User: The target is dihydrofolate reductase.

Target sequence: MISLIAAVGKNNELGLDNHLIFNIPGDLKFFRNTTLGKTVIMGRKTYESIGKPLPKRINIVVSNSLKETDGITIINSFEEVLEKYLNSEEEVFIIGGESLYNYFINYAQNIYLTKVYANAVADKYFPSFDENNYNQTLLGENKENNLEYKHILYRRKNER

Starting binder: MKKRVVLSYLEAALIFDEFEDGEPGEAVPVRVTYEDENGKVKVKTLRVTASADQLFEALEKKLNE

Predicted complex (target, then binder):
């Protein structure tokens, strides 16, 4: 079961020059609590930006050029991720970047969005998707550093 | 004031985890990406004592000492 998790502004802003655009410690806490003990899947450039695996999670990096090292598992293609996890009972989290979100949005069973009620200058965006295909659950909301935000879970409706 | 923290979301998430998992009151070594006074992006390891709620303020303060 493939899930996406991201924090976005009012226009789906993800980041600028590979830097976060909203400073919200409460959202980092939500990300940790949602993904802790789970499998997380990221692109090569995303892994290289953090330089080590996220602790207490199974870290998968999608790359056809990286060598496997302690603390990460390499999968060579997005299609291989689908083959292993699309119909698995295990919930796995796509954690970025933009290219992974763009590919996996079409297969997402769950989408965890932190929606920040603010605009920002950005060069990376979370993909648009048809929200009518999903049931929405408000998981929480708060205000930090003058930024209002909501944690929304989109759960794909069953097809008949 | 001169140097500013420039982190990716997942860099910030990693640092958050290191603070959450740390012992209260102990300095935590964290790898920080920052922009120097000339706009050049650099990486430095800082030793920071903070709670996770004050992550960004603590990093900015320590970076500019």
């Amino acid at each position: 079961m493939i899930s996406l998790i991201a924090a976005v502004g009012k226009n789906n802003e993800l980041g600028l020059d590979n830097h976060l655009i909203f400073n919200i410690p409460g959202d980092l806490k939500f990300f940790r609590n949602t993904t802790l003990g789970k499998t997380v899947i990221m692109g090569r450039k995303t892994y290289e930006s953090i330089g080590k695996p996220l602790p207490k999670r199974i870290n998968i990096v999608v790359s056809n050029s990286l060598k496997e090292t302690d603390g990460i598992t390499i999968i060579n293609s997005f299609e291989e991720v689908l083959e292993k996890y699309l119909n698995s009972e295990e919930e796995v989290f796509i954690i970025g970047g933009e290219s992974l979100y763009n590919y996996f949005i079409n297969y997402a069973q769950n989408i965890y969005l932190t929606k920040v009620y603010a605009n920002a200058v950005a060069d990376k965006y979370f993909p648009s998707f048809d929200e009518n295909n999903y049931n929405q659950t408000l998981l929480g909301e708060n205000k930090e550093n003058n930024l209002e935000y909501k944690h929304i879970l989109y759960r794909r409706k069953n097809e008949r | 004031m001169k140097k500013r923290v420039v982190l990716s979301y997942l860099e910030a998430a990693l640092i958050f985890d290191e603070f959450e998992d740390g012992e209260p009151g102990e300095a935590v070594p964290v790898r920080v990406t920052y922009e120097d006074e000339n706009g050049k992006v650099k990486v430095k390891t800082l030793r920071v004592t903070a709670s996770a709620d004050q992550l960004f303020e603590a990093l900015e303060k320590k970076l500019n000492e």

All structures and outcomes here are predictions, with no binding measurements behind them. What does D17E do?

Expert: D17, in the binder's first helix, forms salt bridges with target R32 and R57 and touches P55. The mutant ranks worse. Glutamate keeps all those partners, so the contacts don't explain the drop; its extra carbon may make the geometry less comfortable.

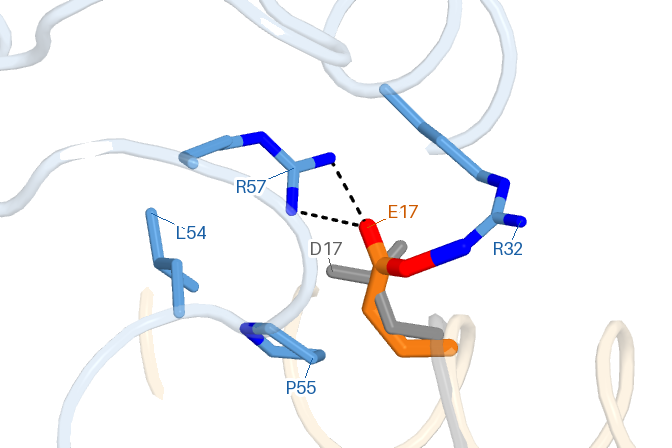
D17E beside target R32, P55 and R57, with the old side chain gray, the new one orange and target residues blue. Dashes in these pictures mark polar contacts in a single prediction; the text counts only contacts that most of the models share.

User: What about L14F+E20D?

Expert: In the same helix, L14 rests against target K52 and L54, and E20 against target R32. Computed binding goes down sharply. F14 also reaches target P55, but D20 loses its contact, and the binder's D17 and E18 lose salt bridges to target R32 and K52. Extra bulk or shorter reach could be responsible.

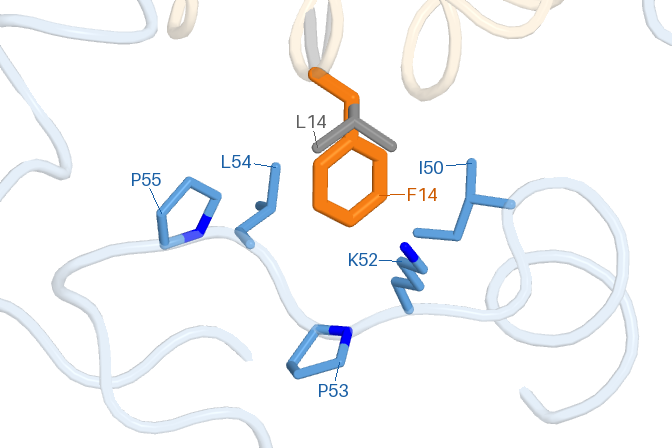
L14F near target K52, L54 and P55.

User: And Y9W+L10F+A13V?

Expert: Early in that helix, Y9 hydrogen-bonds to target D27, L10 touches target F31, T46 and I95, and A13 meets target F31. This mutant ranks far worse. W9 lacks the hydrogen bond, while F10 moves toward target M42, I50 and L54. Three larger side chains probably overfill the site.

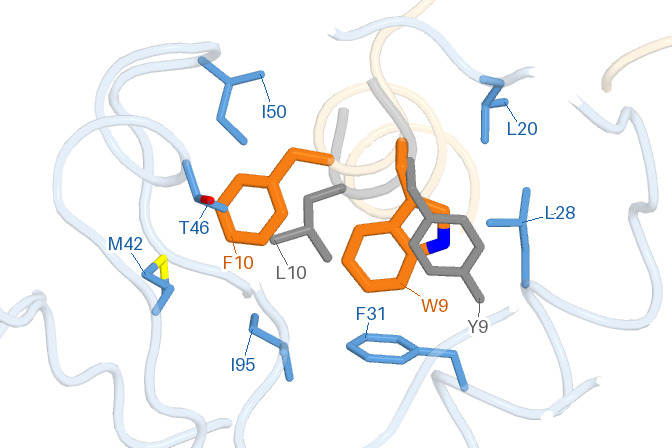
L10F and Y9W among target L28, F31, M42 and I50.

User: How does L10A fare?

Expert: It trims the leucine lying against target F31, T46 and I95. Computed binding goes up, making this the parent. Alanine only grazes the target, but binder S8 and R31 gain hydrogen bonds to target S49. The smaller residue may let the binder settle more favorably.

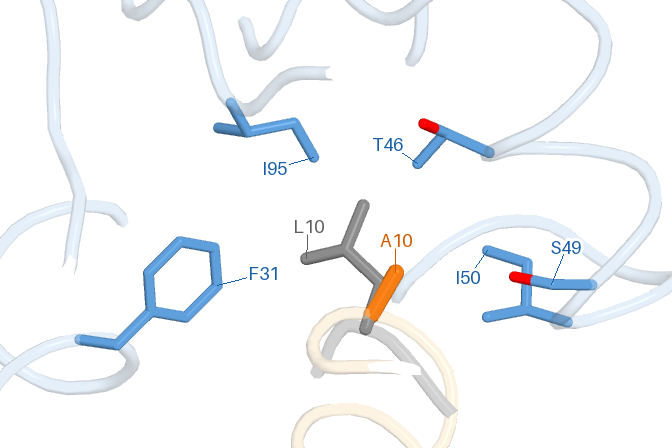
L10A near target F31, T46, S49 and I95.

User: What happens with F56Y?

Expert: F56, in the binder's second helix, covers target L20, N23, P25 and L28. The swap ranks worse than the parent. Tyrosine loses target L28, and binder F16 loses target P25. A hydroxyl probably suits this largely nonpolar patch poorly.

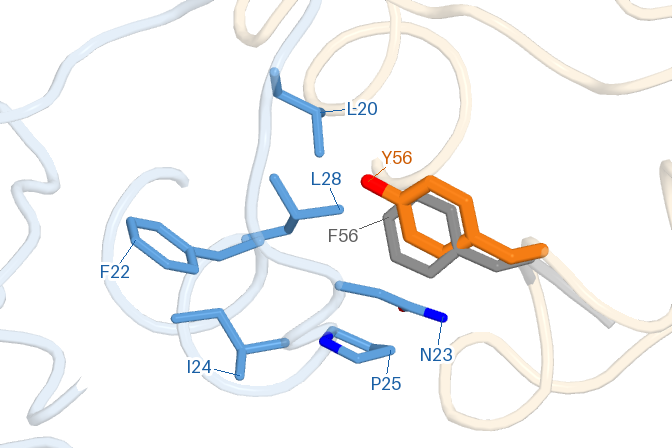
F56Y beside target L20, N23, P25 and L28.

User: What of V6A+L7E+Y9W?

Expert: In the loop before the first helix, V6 touches target H19 and L7 makes a backbone hydrogen bond with target L20; Y9 bonds to target D27. The mutant ranks far worse, with no reliable placement on the target. Losing the tyrosine hydroxyl may contribute, but no swap is isolated.

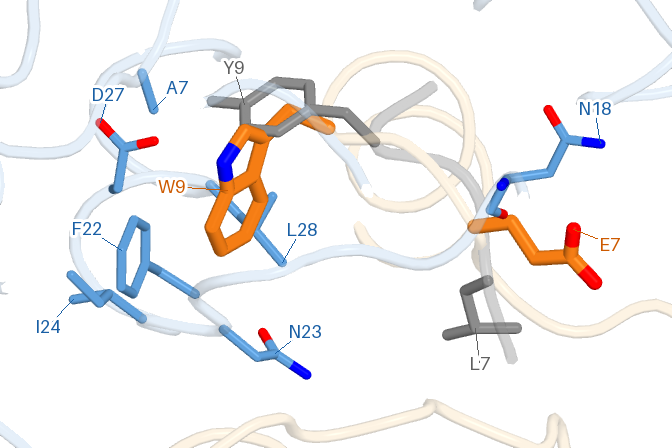
Y9W and L7E with target N18, D27 and L28.

User: How about S8G+L14K+F16L?

Expert: Loop residue S8 bonds to target S49, L14 sits against target I50, K52 and L54, and F16 spans target P25, L28, K29 and R32. Computed binding goes down steeply, and the binding position becomes uncertain. Plausible costs include the lost serine hydroxyl, a positive charge beside target K52 and the missing aromatic ring.

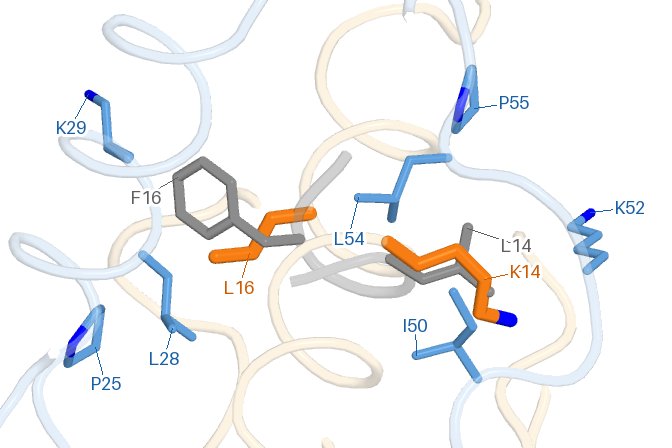
L14K and F16L with target L28, K29, K52 and L54.

User: What does A10V+F16Y do?

Expert: A10 just brushes target T46, S49, I50 and L54, while F16 lies along target P25, L28, K29 and R32. The pair ranks better and is carried forward. V10 fits against target T46, I50, L54 and I95, and Y16 keeps all the ring's partners except P25. Valine may fill space without crowding, or tyrosine may suit the charged surroundings; their effects aren't separated.

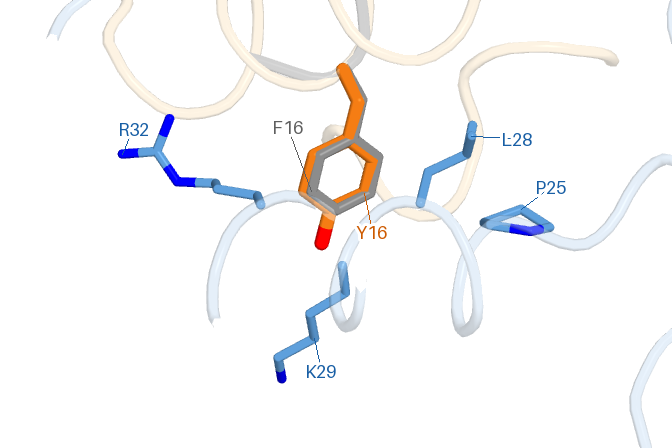
F16Y alongside target P25, L28, K29 and R32.

User: And E11M+Y16E+L55I?

Expert: E11, in the first helix, skims target S49 and I50; Y16 leans on target L28, K29 and R32; and L55, in the second helix, grazes target L28. Computed binding goes far down, leaving no dependable model of the complex. Perhaps glutamate cannot replace the ring's broad surface, despite the positive charges nearby, though the other swaps may contribute.

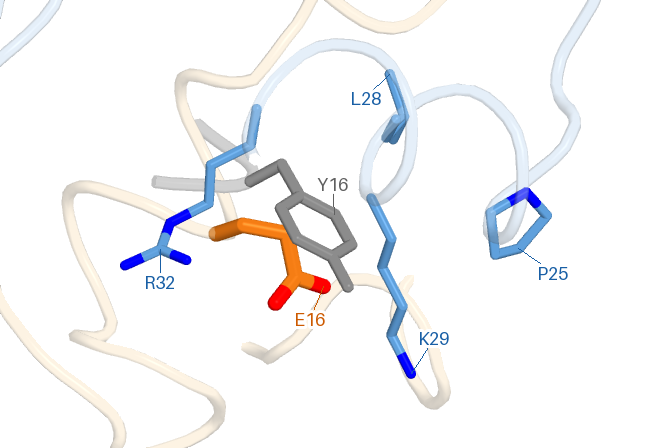
Y16E with target L28, K29 and R32.

User: What about E11H+E20P?

Expert: E11 has only that light contact with target S49 and I50, and E20 touches target R32. This pair ranks much worse. H11 bonds to the backbone of target S49 and meets I50, but P20 makes no stable contact, and binder D21 loses its salt bridge to target K56. Proline likely distorts the helix.

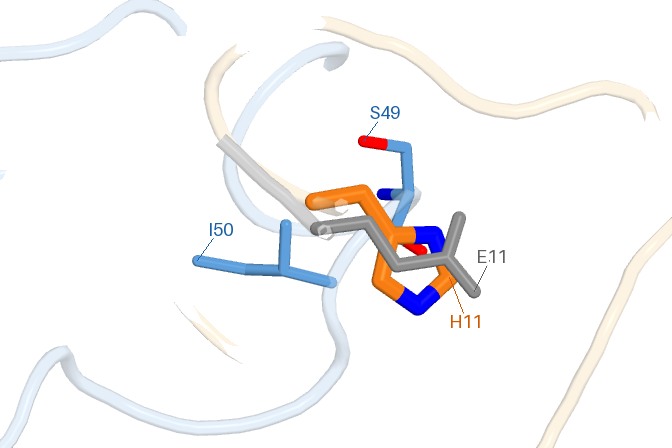
E11H beside target S49 and I50.

User: How does L7E+Y16F fare?

Expert: L7 pairs through its backbone with target L20, and Y16 covers target L28, K29 and R32. The mutant ranks far worse, and its placement is unreliable. Earlier parents accommodate F16, so suspicion falls on L7E. Glutamate could make the same backbone bond, but its charge might unsettle the loop.

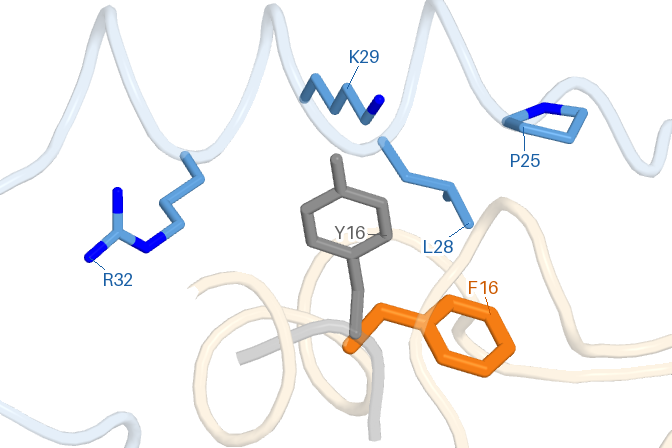
Y16F near target L28, K29 and R32.

User: What does L55I do alone?

Expert: Binder L55 makes only glancing contact with target L28. Computed binding goes down. Isoleucine touches just as lightly, so the interface offers no explanation; branching close to the backbone may suit the second helix less well.

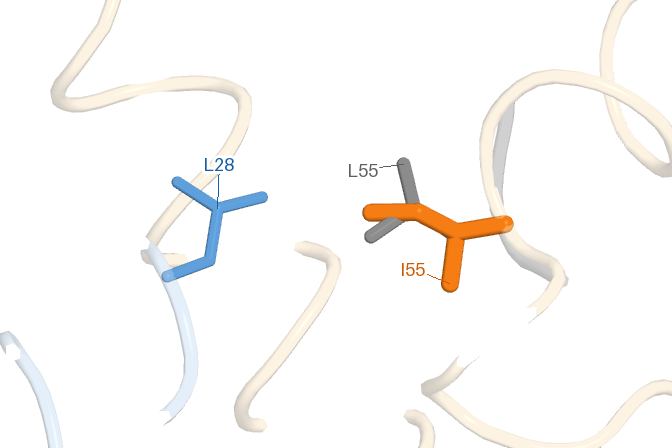
L55I next to target L28.

User: And A12L+E20F?

Expert: In the first helix, A12 faces target L28 and E20 faces target R32. The result ranks far below the parent. Both new residues keep those partners, but binder S8 loses its bond to target S49, and binder F56 loses target L20 and P25. The added bulk may shift the binder.

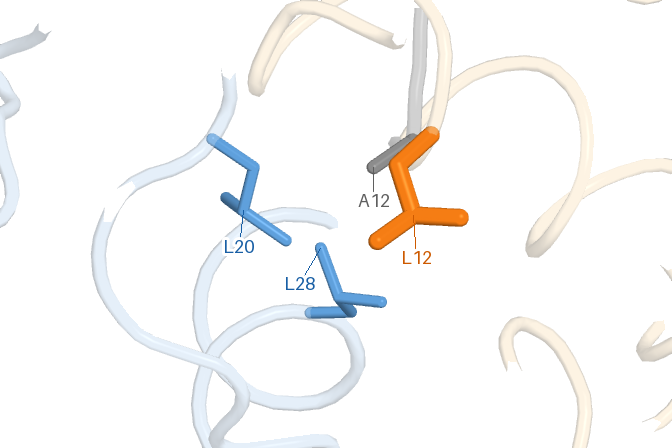
A12L near target L20 and L28.

User: What happens with E65Q?

Expert: E65 ends the binder chain and has no lasting contact with the target. The ranking is essentially unchanged, so the parent stays. Glutamine makes no contact either, which probably explains why the charge matters little.

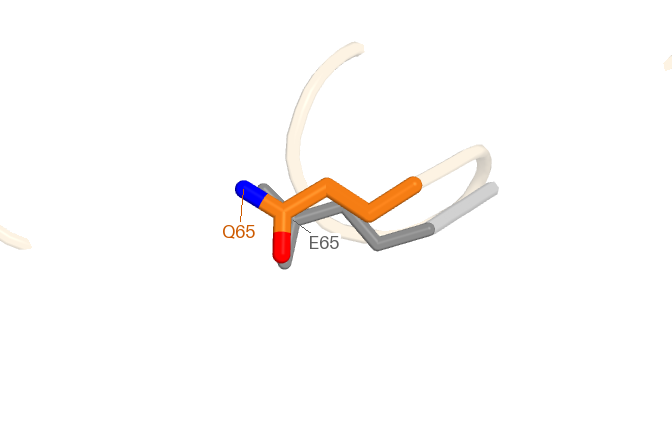
E65Q, with no target residue close enough to draw.

User: What about V10A+F19L+A52P?

Expert: V10 nestles against target T46, I50, L54 and I95. F19, in the first helix, has no steady partner on the target, and loop residue A52 grazes target P25. Computed binding goes up, and this becomes the parent. A10 touches only lightly, L19 stays off the interface, and P52 still grazes target P25. The contacts don't explain the gain; proline might stiffen the loop, or L19 might improve the binder's own packing.

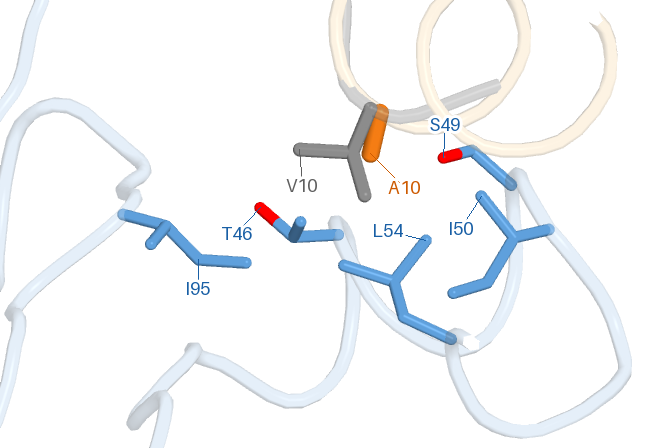
V10A among target T46, I50, L54 and I95.

User: And V6I+D53N+F56L?

Expert: V6 touches target H19, loop residue D53 brushes target P25, and F56 covers target L20, N23, I24, P25 and L28. The mutant ranks far worse. I6 and N53 keep their contacts, whereas L56 retains only target N23. Losing the ring is the likeliest cause, though it isn't isolated.

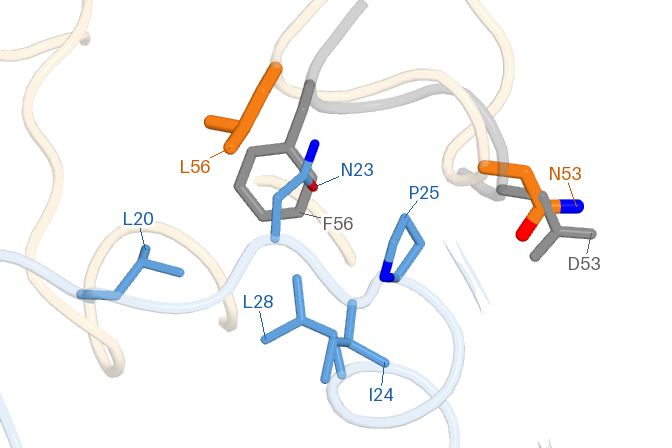
F56L and D53N near target L20, N23, P25 and L28.

User: Which design is best overall, and what does this target want?

Expert: The best carries L10A+F16Y+F19L+A52P. It ranks far better than the start and has a confidently predicted interface.

Its sequence: MKKRVVLSYAEAALIYDELEDGEPGEAVPVRVTYEDENGKVKVKTLRVTASPDQLFEALEKKLNE

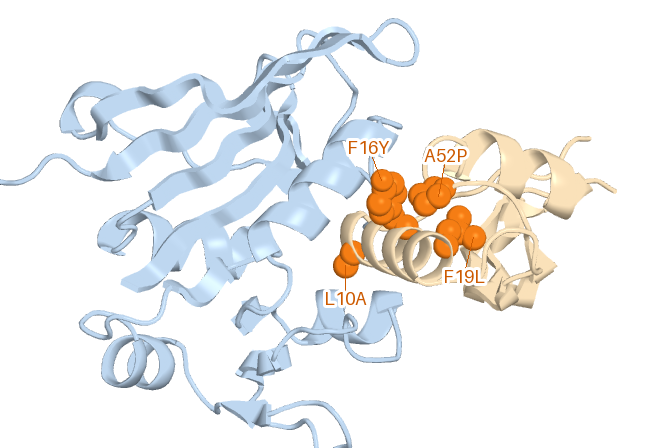
The whole final complex, with the target pale blue, the binder pale orange and side chains that differ from the start as orange spheres.

The predictions favor a first helix with Y9 bonding to target D27, a small residue at 10 (alanine or valine), and alanines at 12 and 13 against target L28 and F31. L14 meets target K52 and L54, and an aromatic ring at 16 lies along target L28, K29 and R32. Acidic residues complement the target's positive charges: D17, preferred over glutamate, pairs with R32 and R57, E18 with K52, and D21 with R32 and K56.

Around this helix, the favored design keeps L7 backbone-paired with target L20, binder S8 and R31 bonded to target S49, and phenylalanine at 56 over target L20, P25 and L28.

Single swaps argue against leucine at 10, isoleucine at 55 and tyrosine at 56. Combined swaps suggest, less firmly, avoiding extra bulk at 9 and 12 to 14, charge at 7 or 14, proline at 20, and loss of the ring at 16 or 56.